Side-chain changes in a nanobody designed against a bacterial DUF3303 domain-containing protein

The target, a DUF3303 domain-containing protein: MDRYLIVSPHTVEECKKAIHQVHALGYITHFDWGCAVGDHTGWAIIEADSEAEALLVVPSFERPKARAVRLKKFSPEEVRGMHAAS

The starting nanobody, numbered sequentially rather than by an antibody scheme: QVQLQESGGGLVQAGGSLKLSCTASGLSVKINEVGWFRQIARKKREFVASILVKGGIANYLDSVKGRFIISRDDAKNTLYLQMNSLKPEDTAVYYCAAEEFEVEPGFLRPSNYWGQGTQVTVSS

Predicted starting complex, target first:
């Protein structure tokens, strides 16, 4: 299971619809939104077994425009290990 | 445990109508969205229509809006797709889908379930 950044862009007209549907689906607290600052995009970080599985958190009608970015979190130890190897 | 079975596909002339059915068993309270997808040969499966279990909000692919109507009969555990004014480009295998979400503070796990598909062929 990996961590994914969900990037779900939409039009200005779609923004309220997207927010309302994520709320109705039950996980509005898992999304952050740029609408108040003029970036009509929803973001979430979730865990899934694949990109396709991660994208399921985007409402079905918007899913084709969305993407999932696989993430790696580095610990201080991992960073020190990189430096020591160079 | 979740089982979905489509029916109602077939051959129809352009301009005609079909009504697809999807019967469900084993659905849990975690199922939040049910819908229809279609696969045209050699292409990705595409969204057609969905309905949110809570509130009944329906969504449609733009190219089918006004022609297709999604509905549910909760007493029969059945999802429907009424397809009107059919066009040759609507020819596809149509799949019923159910999507569930496990939701906890700091944790969101999605999963989905598919039927076997039903062929719809629209002749010109």
């Amino acid at each position: 299971m990996d961590r994914y950044l969900i990037v779900s862009p939409h039009t200005v007209e779609e923004c309220k619809k997207a927010i309302h549907q994520v709320h109705a689906l039950g996980y509005i607290t898992h999304f952050d939104w740029g609408c108040a600052v003029g970036d009509h995009t929803g973001w979430a970080i979730i865990e899934a077994d694949s990109e396709a599985e991660a994208l399921l958190v985007v409402p079905s009608f918007e899913r084709p425009k969305a993407r999932a970015v696989r993430l790696k979190k580095f610990s201080p130890e991992e960073v020190r290990g990189m430096h020591a190897a160079s | 445990q979740v089982q979905l079975q489509e029916s109602g596909g077939g051959l129809v002339q352009a301009g005609g109508s079909l009504k697809l059915s999807c019967t469900a068993s084993g659905l849990s309270v975690k199922i939040n969205e049910v819908g229809w997808f279609r696969q045209i040969a050699r292409k990705k499966r595409e969204f057609v229509a969905s309905i949110l279990v809570k509130g009944g909000i329906a969504n449609y692919l733009d190219s089918v809006k006004g022609r297709f109507i999604i509905s549910r009969d909760d007493a029969k555990n059945t999802l429907y797709l009424q397809m009107n004014s059919l066009k040759p480009e609507d020819t596809a295998v149509y799949y019923c889908a159910a999507e569930e979400f496990e939701v906890e503070p700091g944790f969101l796990r999605p999963s989905n379930y598919w039927g076997q598909g039903t062929q719809v062929t629209v002749s010109s």

All structures and binding effects here are computed, not measured, and may be mistaken.

Round 1. When isoleucine in place of Leu52 (CDR2), isoleucine in place of Glu99 and valine in place of Pro110 (both CDR3) enter the binder together, predicted affinity rises sharply. Ile52 adds the target's Ala24 to existing contacts with Gln21 and Leu25. Ile99 packs against target Leu56, giving up a salt bridge to Arg63 that the binder's Glu33 takes over. Val110, which has the amide hydrogen that proline lacks, forms a backbone hydrogen bond with target Glu47, as does the binder's Leu108. No single mutation can be credited, and all three pass into the incumbent, the best design so far.

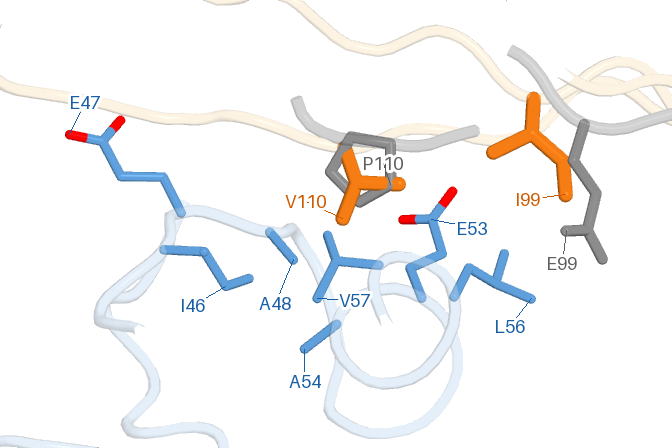
Valine in place of Pro110 and isoleucine in place of Glu99 near target Glu47, Leu56 and Val57, with old side chains gray, new ones orange and target residues blue. These views use one predicted model apiece and draw its polar contacts as dashes; the description keeps to bonds found in a majority of the models.

Round 2. For this binder, tyrosine in place of Phe101 in CDR3 is predicted to hinder binding. The ring still meets the target's Leu25 and Tyr27 but loses Val57. A hydroxyl may be poorly accommodated in this largely nonpolar patch, and phenylalanine stays.

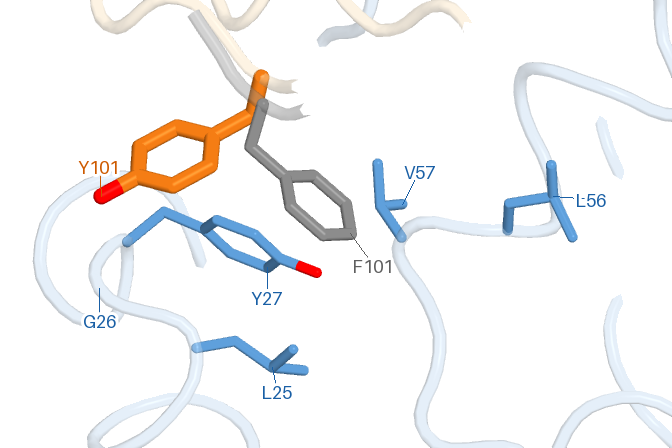
Tyrosine in place of Phe101, with target Leu25, Tyr27 and Val57.

Round 3. For the variant with leucine in place of Phe101, the modelled strength of binding shrinks greatly. Of the three target residues that phenylalanine touches, leucine keeps only Tyr27. The smaller side chain apparently cannot span the patch, and it is discarded.

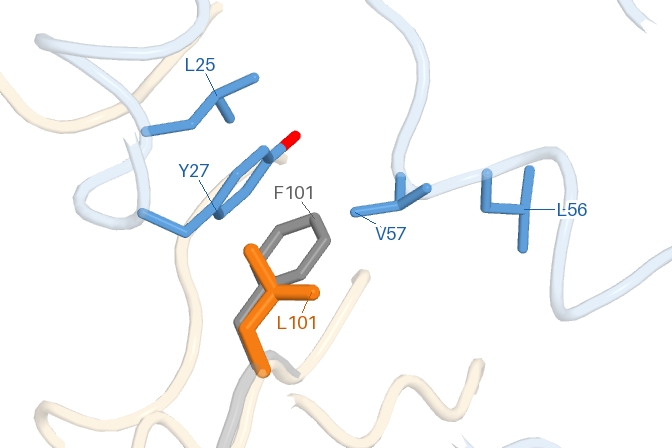
Leucine in place of Phe101, with target Leu25, Tyr27 and Val57.

Round 4. With aspartate in place of Asn32 in CDR1, predicted affinity holds about level. Asparagine hydrogen-bonds to the backbone of target Leu25, whereas aspartate, with no side-chain donor, only grazes that residue. The bond seems to contribute little, and the incumbent stands.

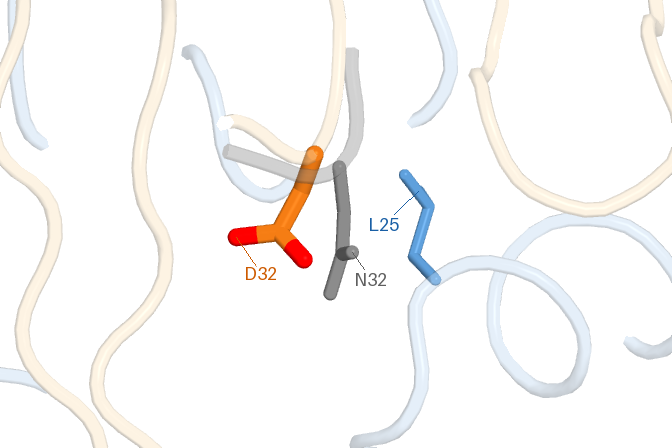
Aspartate in place of Asn32, beside target Leu25.

Round 5. Glutamine in place of Ser50 in CDR2 is expected to hinder binding. Serine scarcely reaches the target's Ser60, while the longer glutamine hydrogen-bonds to it. The contacts do not explain the decline, and serine is retained.

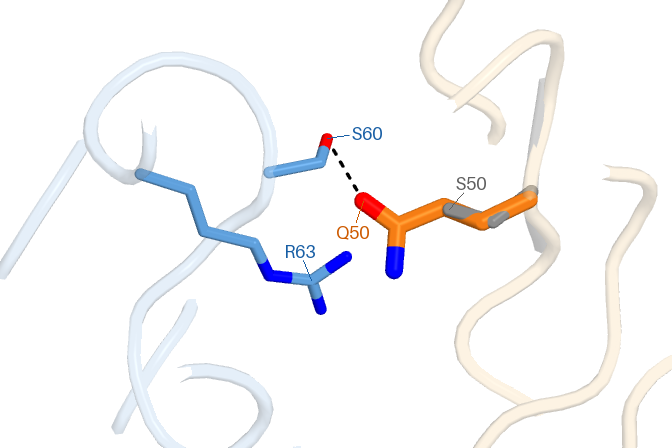
Glutamine in place of Ser50, with target Ser60 and Arg63.

Round 6. For the variant with phenylalanine in place of Leu108 in CDR3, computed binding strength shrinks. The ring keeps leucine's contacts with target Tyr27, His30 and Ile46 and adds Val57, but the binder's Phe107 loses its backbone hydrogen bond to target His30. The ring may fit awkwardly despite its greater reach, and it is not adopted.

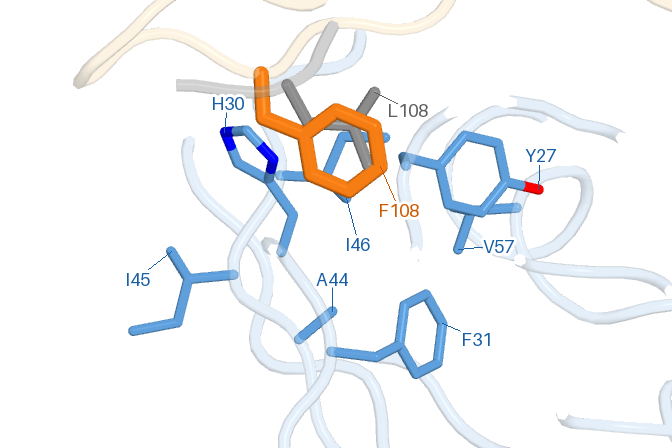
Phenylalanine in place of Leu108, among target Tyr27, His30, Ile46 and Val57.

Round 7. When isoleucine goes in place of Leu108, predicted affinity rises. It adds the target's Phe31 and Val57 to leucine's contacts, and its backbone now bonds with Ile45 as well as Glu47. Side chains branched at the beta carbon favor an extended backbone, which plausibly helps the loop pair with this target strand. The Phe107 hydrogen bond is lost here too, so that loss alone is unlikely to explain the previous round. Ile108 joins the incumbent.

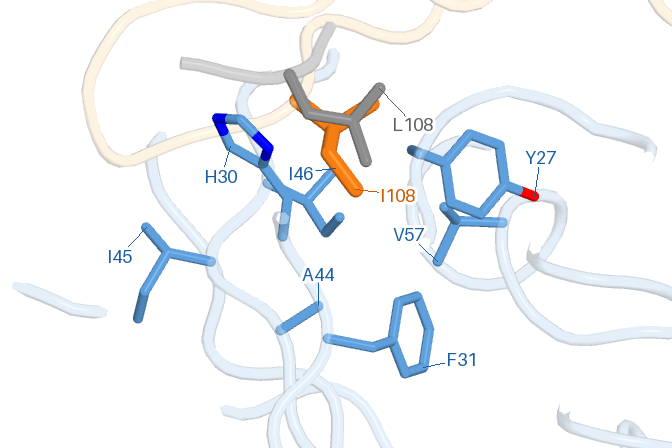
Isoleucine in place of Leu108, among target Tyr27, Phe31, Ile45 and Val57.

Round 8. Together, leucine in place of Ile57 in CDR2, tyrosine in place of Ile108 and aspartate in place of Asn112 in CDR3 are predicted to hinder binding severely. The binder's Leu57 still rests on target Gln21. Tyr108, however, packs only against target His30 and loses the backbone bond to Ile45, while Asp112 brings a negative charge close to target Glu53. Lost packing and repulsion could both contribute, and none of the three is kept.

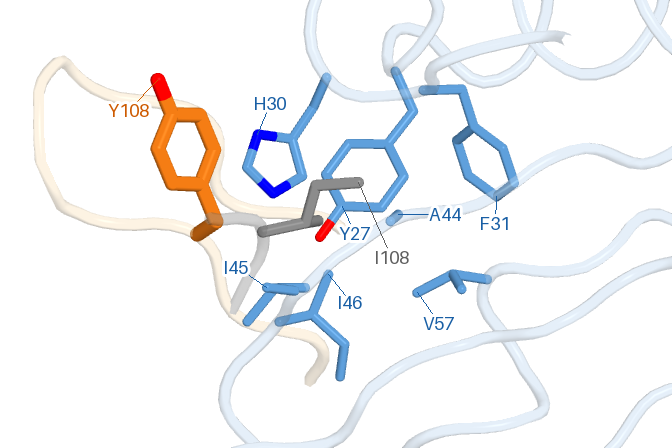
Tyrosine in place of Ile108, with target Tyr27, His30, Phe31 and Ile46.

Round 9. For the variant with valine in place of Ile52, glutamine in place of Gly106 in CDR3 and lysine in place of Ile108, predicted binding strength shrinks drastically. The complex cannot be modelled reliably, so the new contacts are unknown. Putting a charge into the hydrophobic site that Ile108 fills is a plausible cause, though it is not isolated. The incumbent remains.

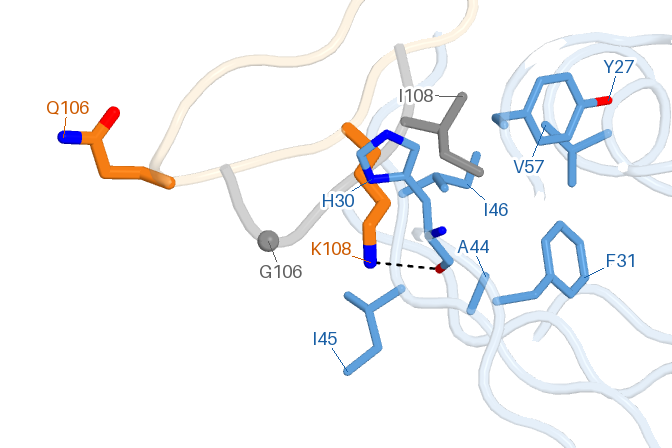
Lysine in place of Ile108 and glutamine in place of Gly106, with target His30, Ile45 and Ile46.

Round 10. With tyrosine in place of Asn112, modelled affinity falls. Both residues lie against the target's Glu53 and Leu56, but the binder's Ile108 now loses target Val57, and its Val110 loses Ile46. The bulky ring may displace the loop, and it is set aside.

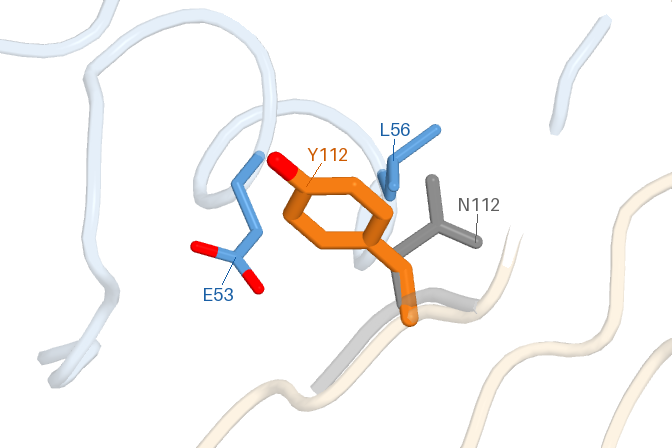
Tyrosine in place of Asn112, with target Glu53 and Leu56.

Round 11. For this binder, valine in place of Asn112 is predicted to help binding. Its target partners are still Glu53 and Leu56, so the contacts alone do not account for the gain. A compact nonpolar group may cover Leu56 better than an amide does, without tyrosine's bulk. Val112 is carried forward.

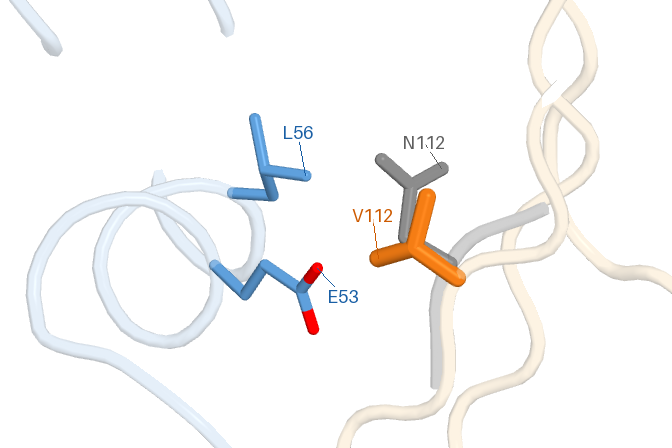
Valine in place of Asn112, with target Glu53 and Leu56.

Round 12. For the variant with methionine in place of Asn59 in CDR2, the expected strength of binding shrinks. Asparagine's hydrogen bond to target Gln21 gives way to glancing contact, and the binder's Ile52 also loses Gln21. This spot seems to prefer a polar partner, so asparagine stays.

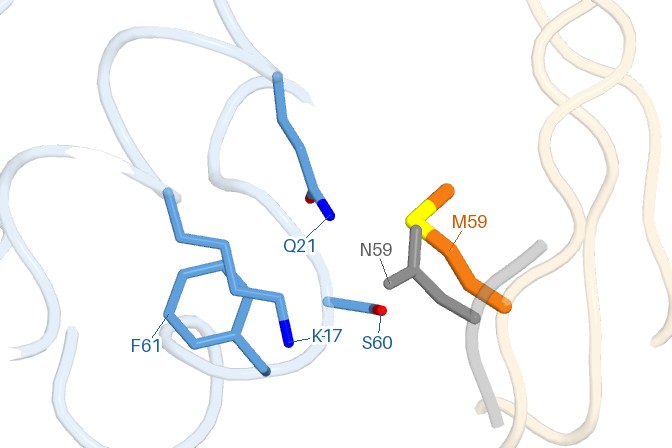
Methionine in place of Asn59, with target Gln21 and Ser60.

Round 13. When tyrosine goes in place of Val110, predicted affinity falls. It keeps valine's contacts with target Ile46 and Glu47, adds Tyr27, Leu56 and Val57, and hydrogen-bonds to the Leu56 backbone. Meanwhile the binder's Phe101 loses target Leu25, Leu56 and Val57. The two rings appear to compete for one surface, and valine is retained.

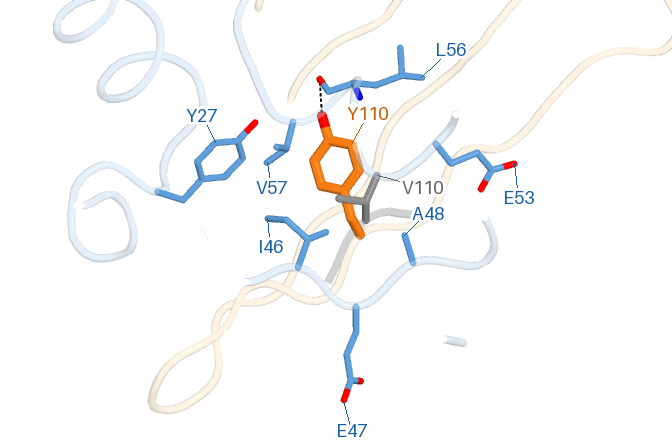
Tyrosine in place of Val110, with target Tyr27, Ile46, Leu56 and Val57.

Round 14. Isoleucine in place of Phe101 is computed to hinder binding. In the incumbent, phenylalanine spans target Leu25, Tyr27, Leu56 and Val57, whereas isoleucine, like leucine, reaches only Tyr27. Hydrophobicity alone seems insufficient here, and the ring stays.

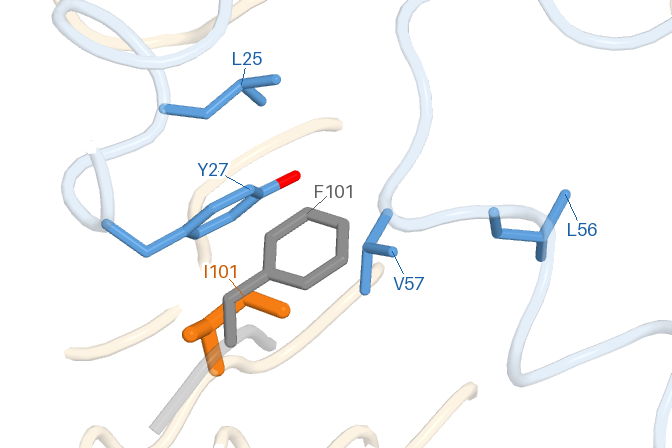
Isoleucine in place of Phe101, with target Leu25, Tyr27, Leu56 and Val57.

Round 15. For the variant with alanine in place of Lys54 in CDR2, and proline in place of Val103 and valine in place of Phe107 in CDR3, predicted binding strength persists at about the same level. Ala54 nearly loses touch with target Ala24, and Pro103 keeps His30 but drops Tyr27. Val107 adds target Ile46 to Ile45 and Glu47. The effects may be small or may cancel, and the incumbent is unchanged.

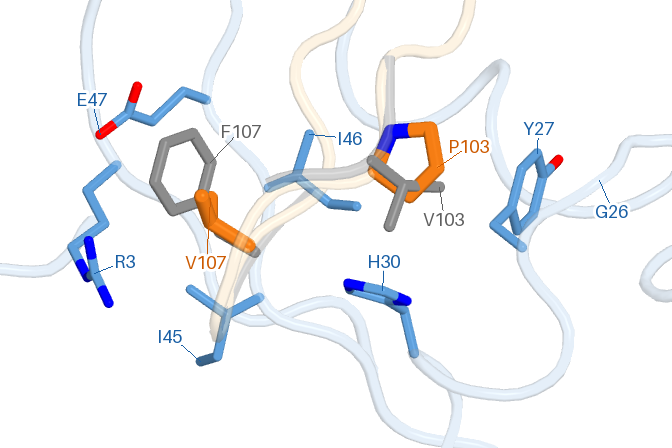
Valine in place of Phe107 and proline in place of Val103, with target Tyr27, His30, Ile45 and Glu47.

Round 16. With proline in place of Val103 as the only mutation, modelled affinity roughly holds. Contact with target Tyr27 again disappears while His30 remains, suggesting that this position's contact with Tyr27 is dispensable. Proline is not taken up.

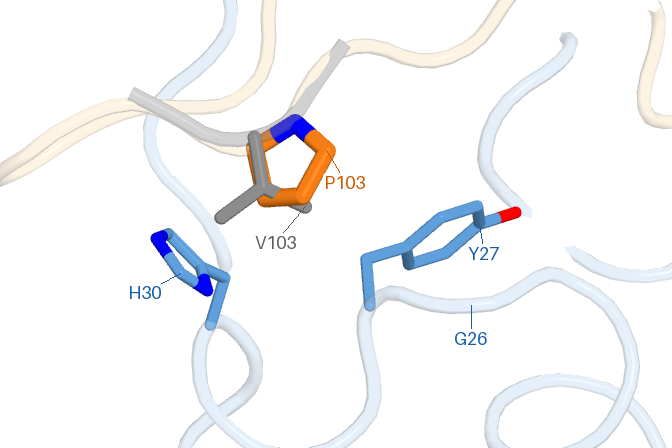
Proline in place of Val103, with target Tyr27 and His30.

Round 17. In combination, isoleucine in place of Asn32, tyrosine in place of Phe101 and lysine in place of Phe107 are predicted to hinder binding greatly. Ile32 trades a hydrogen bond for packing on target Leu25, Tyr101 keeps the ring's contacts and bonds to the target's Leu56 backbone, and Lys107 gains a salt bridge with target Glu47. The binder's Val112 loses Leu56, but the contacts hardly explain so large a drop. Tyr101 is a suspect, given round 2, and all three are discarded.

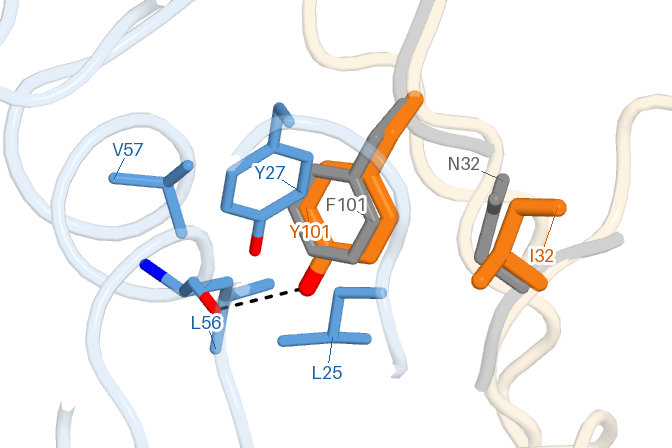
Tyrosine in place of Phe101 and isoleucine in place of Asn32, with target Leu25, Tyr27 and Leu56.

The best design overall is that of round 11, carrying Ile52, Ile99, Ile108, Val110 and Val112. Its interface is modelled with confidence, and it is predicted to bind far better than the starting nanobody.

Its sequence: QVQLQESGGGLVQAGGSLKLSCTASGLSVKINEVGWFRQIARKKREFVASIIVKGGIANYLDSVKGRFIISRDDAKNTLYLQMNSLKPEDTAVYYCAAIEFEVEPGFIRVSVYWGQGTQVTVSS

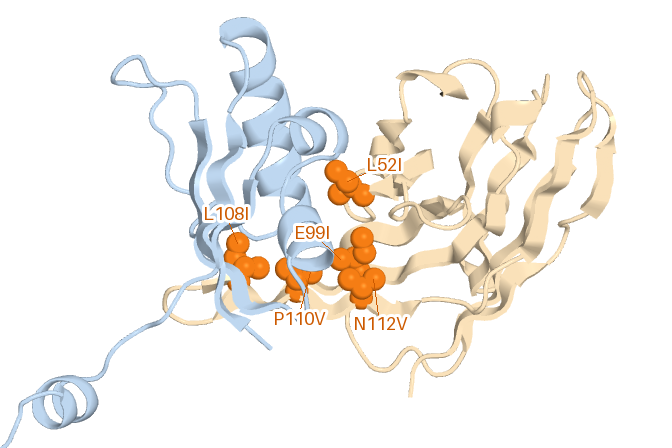
The final complex, with the target pale blue, the binder pale orange and side chains that differ from the start as orange spheres.

The predictions favor an interface carried mainly by CDR3. They favor phenylalanine at binder position 101, across the target's Leu25, Tyr27, Leu56 and Val57, and isoleucine at 108 and valine at 110, where the loop pairs with the target strand at Ile45 and Glu47. A compact nonpolar residue suits binder position 112, against target Leu56, and asparagine suits position 59, opposite target Gln21. Isoleucines at 52 and 99 are supported only as part of a group.

The predictions disfavor tyrosine or smaller aliphatic residues at binder position 101, aromatic rings at 108, 110 and 112, glutamine at 50 and methionine at 59. Charges at 108 and 112 are also suspect, although they are tried only in combination. On this target, close nonpolar fit and backbone pairing appear to count for more than added side-chain hydrogen bonds or salt bridges.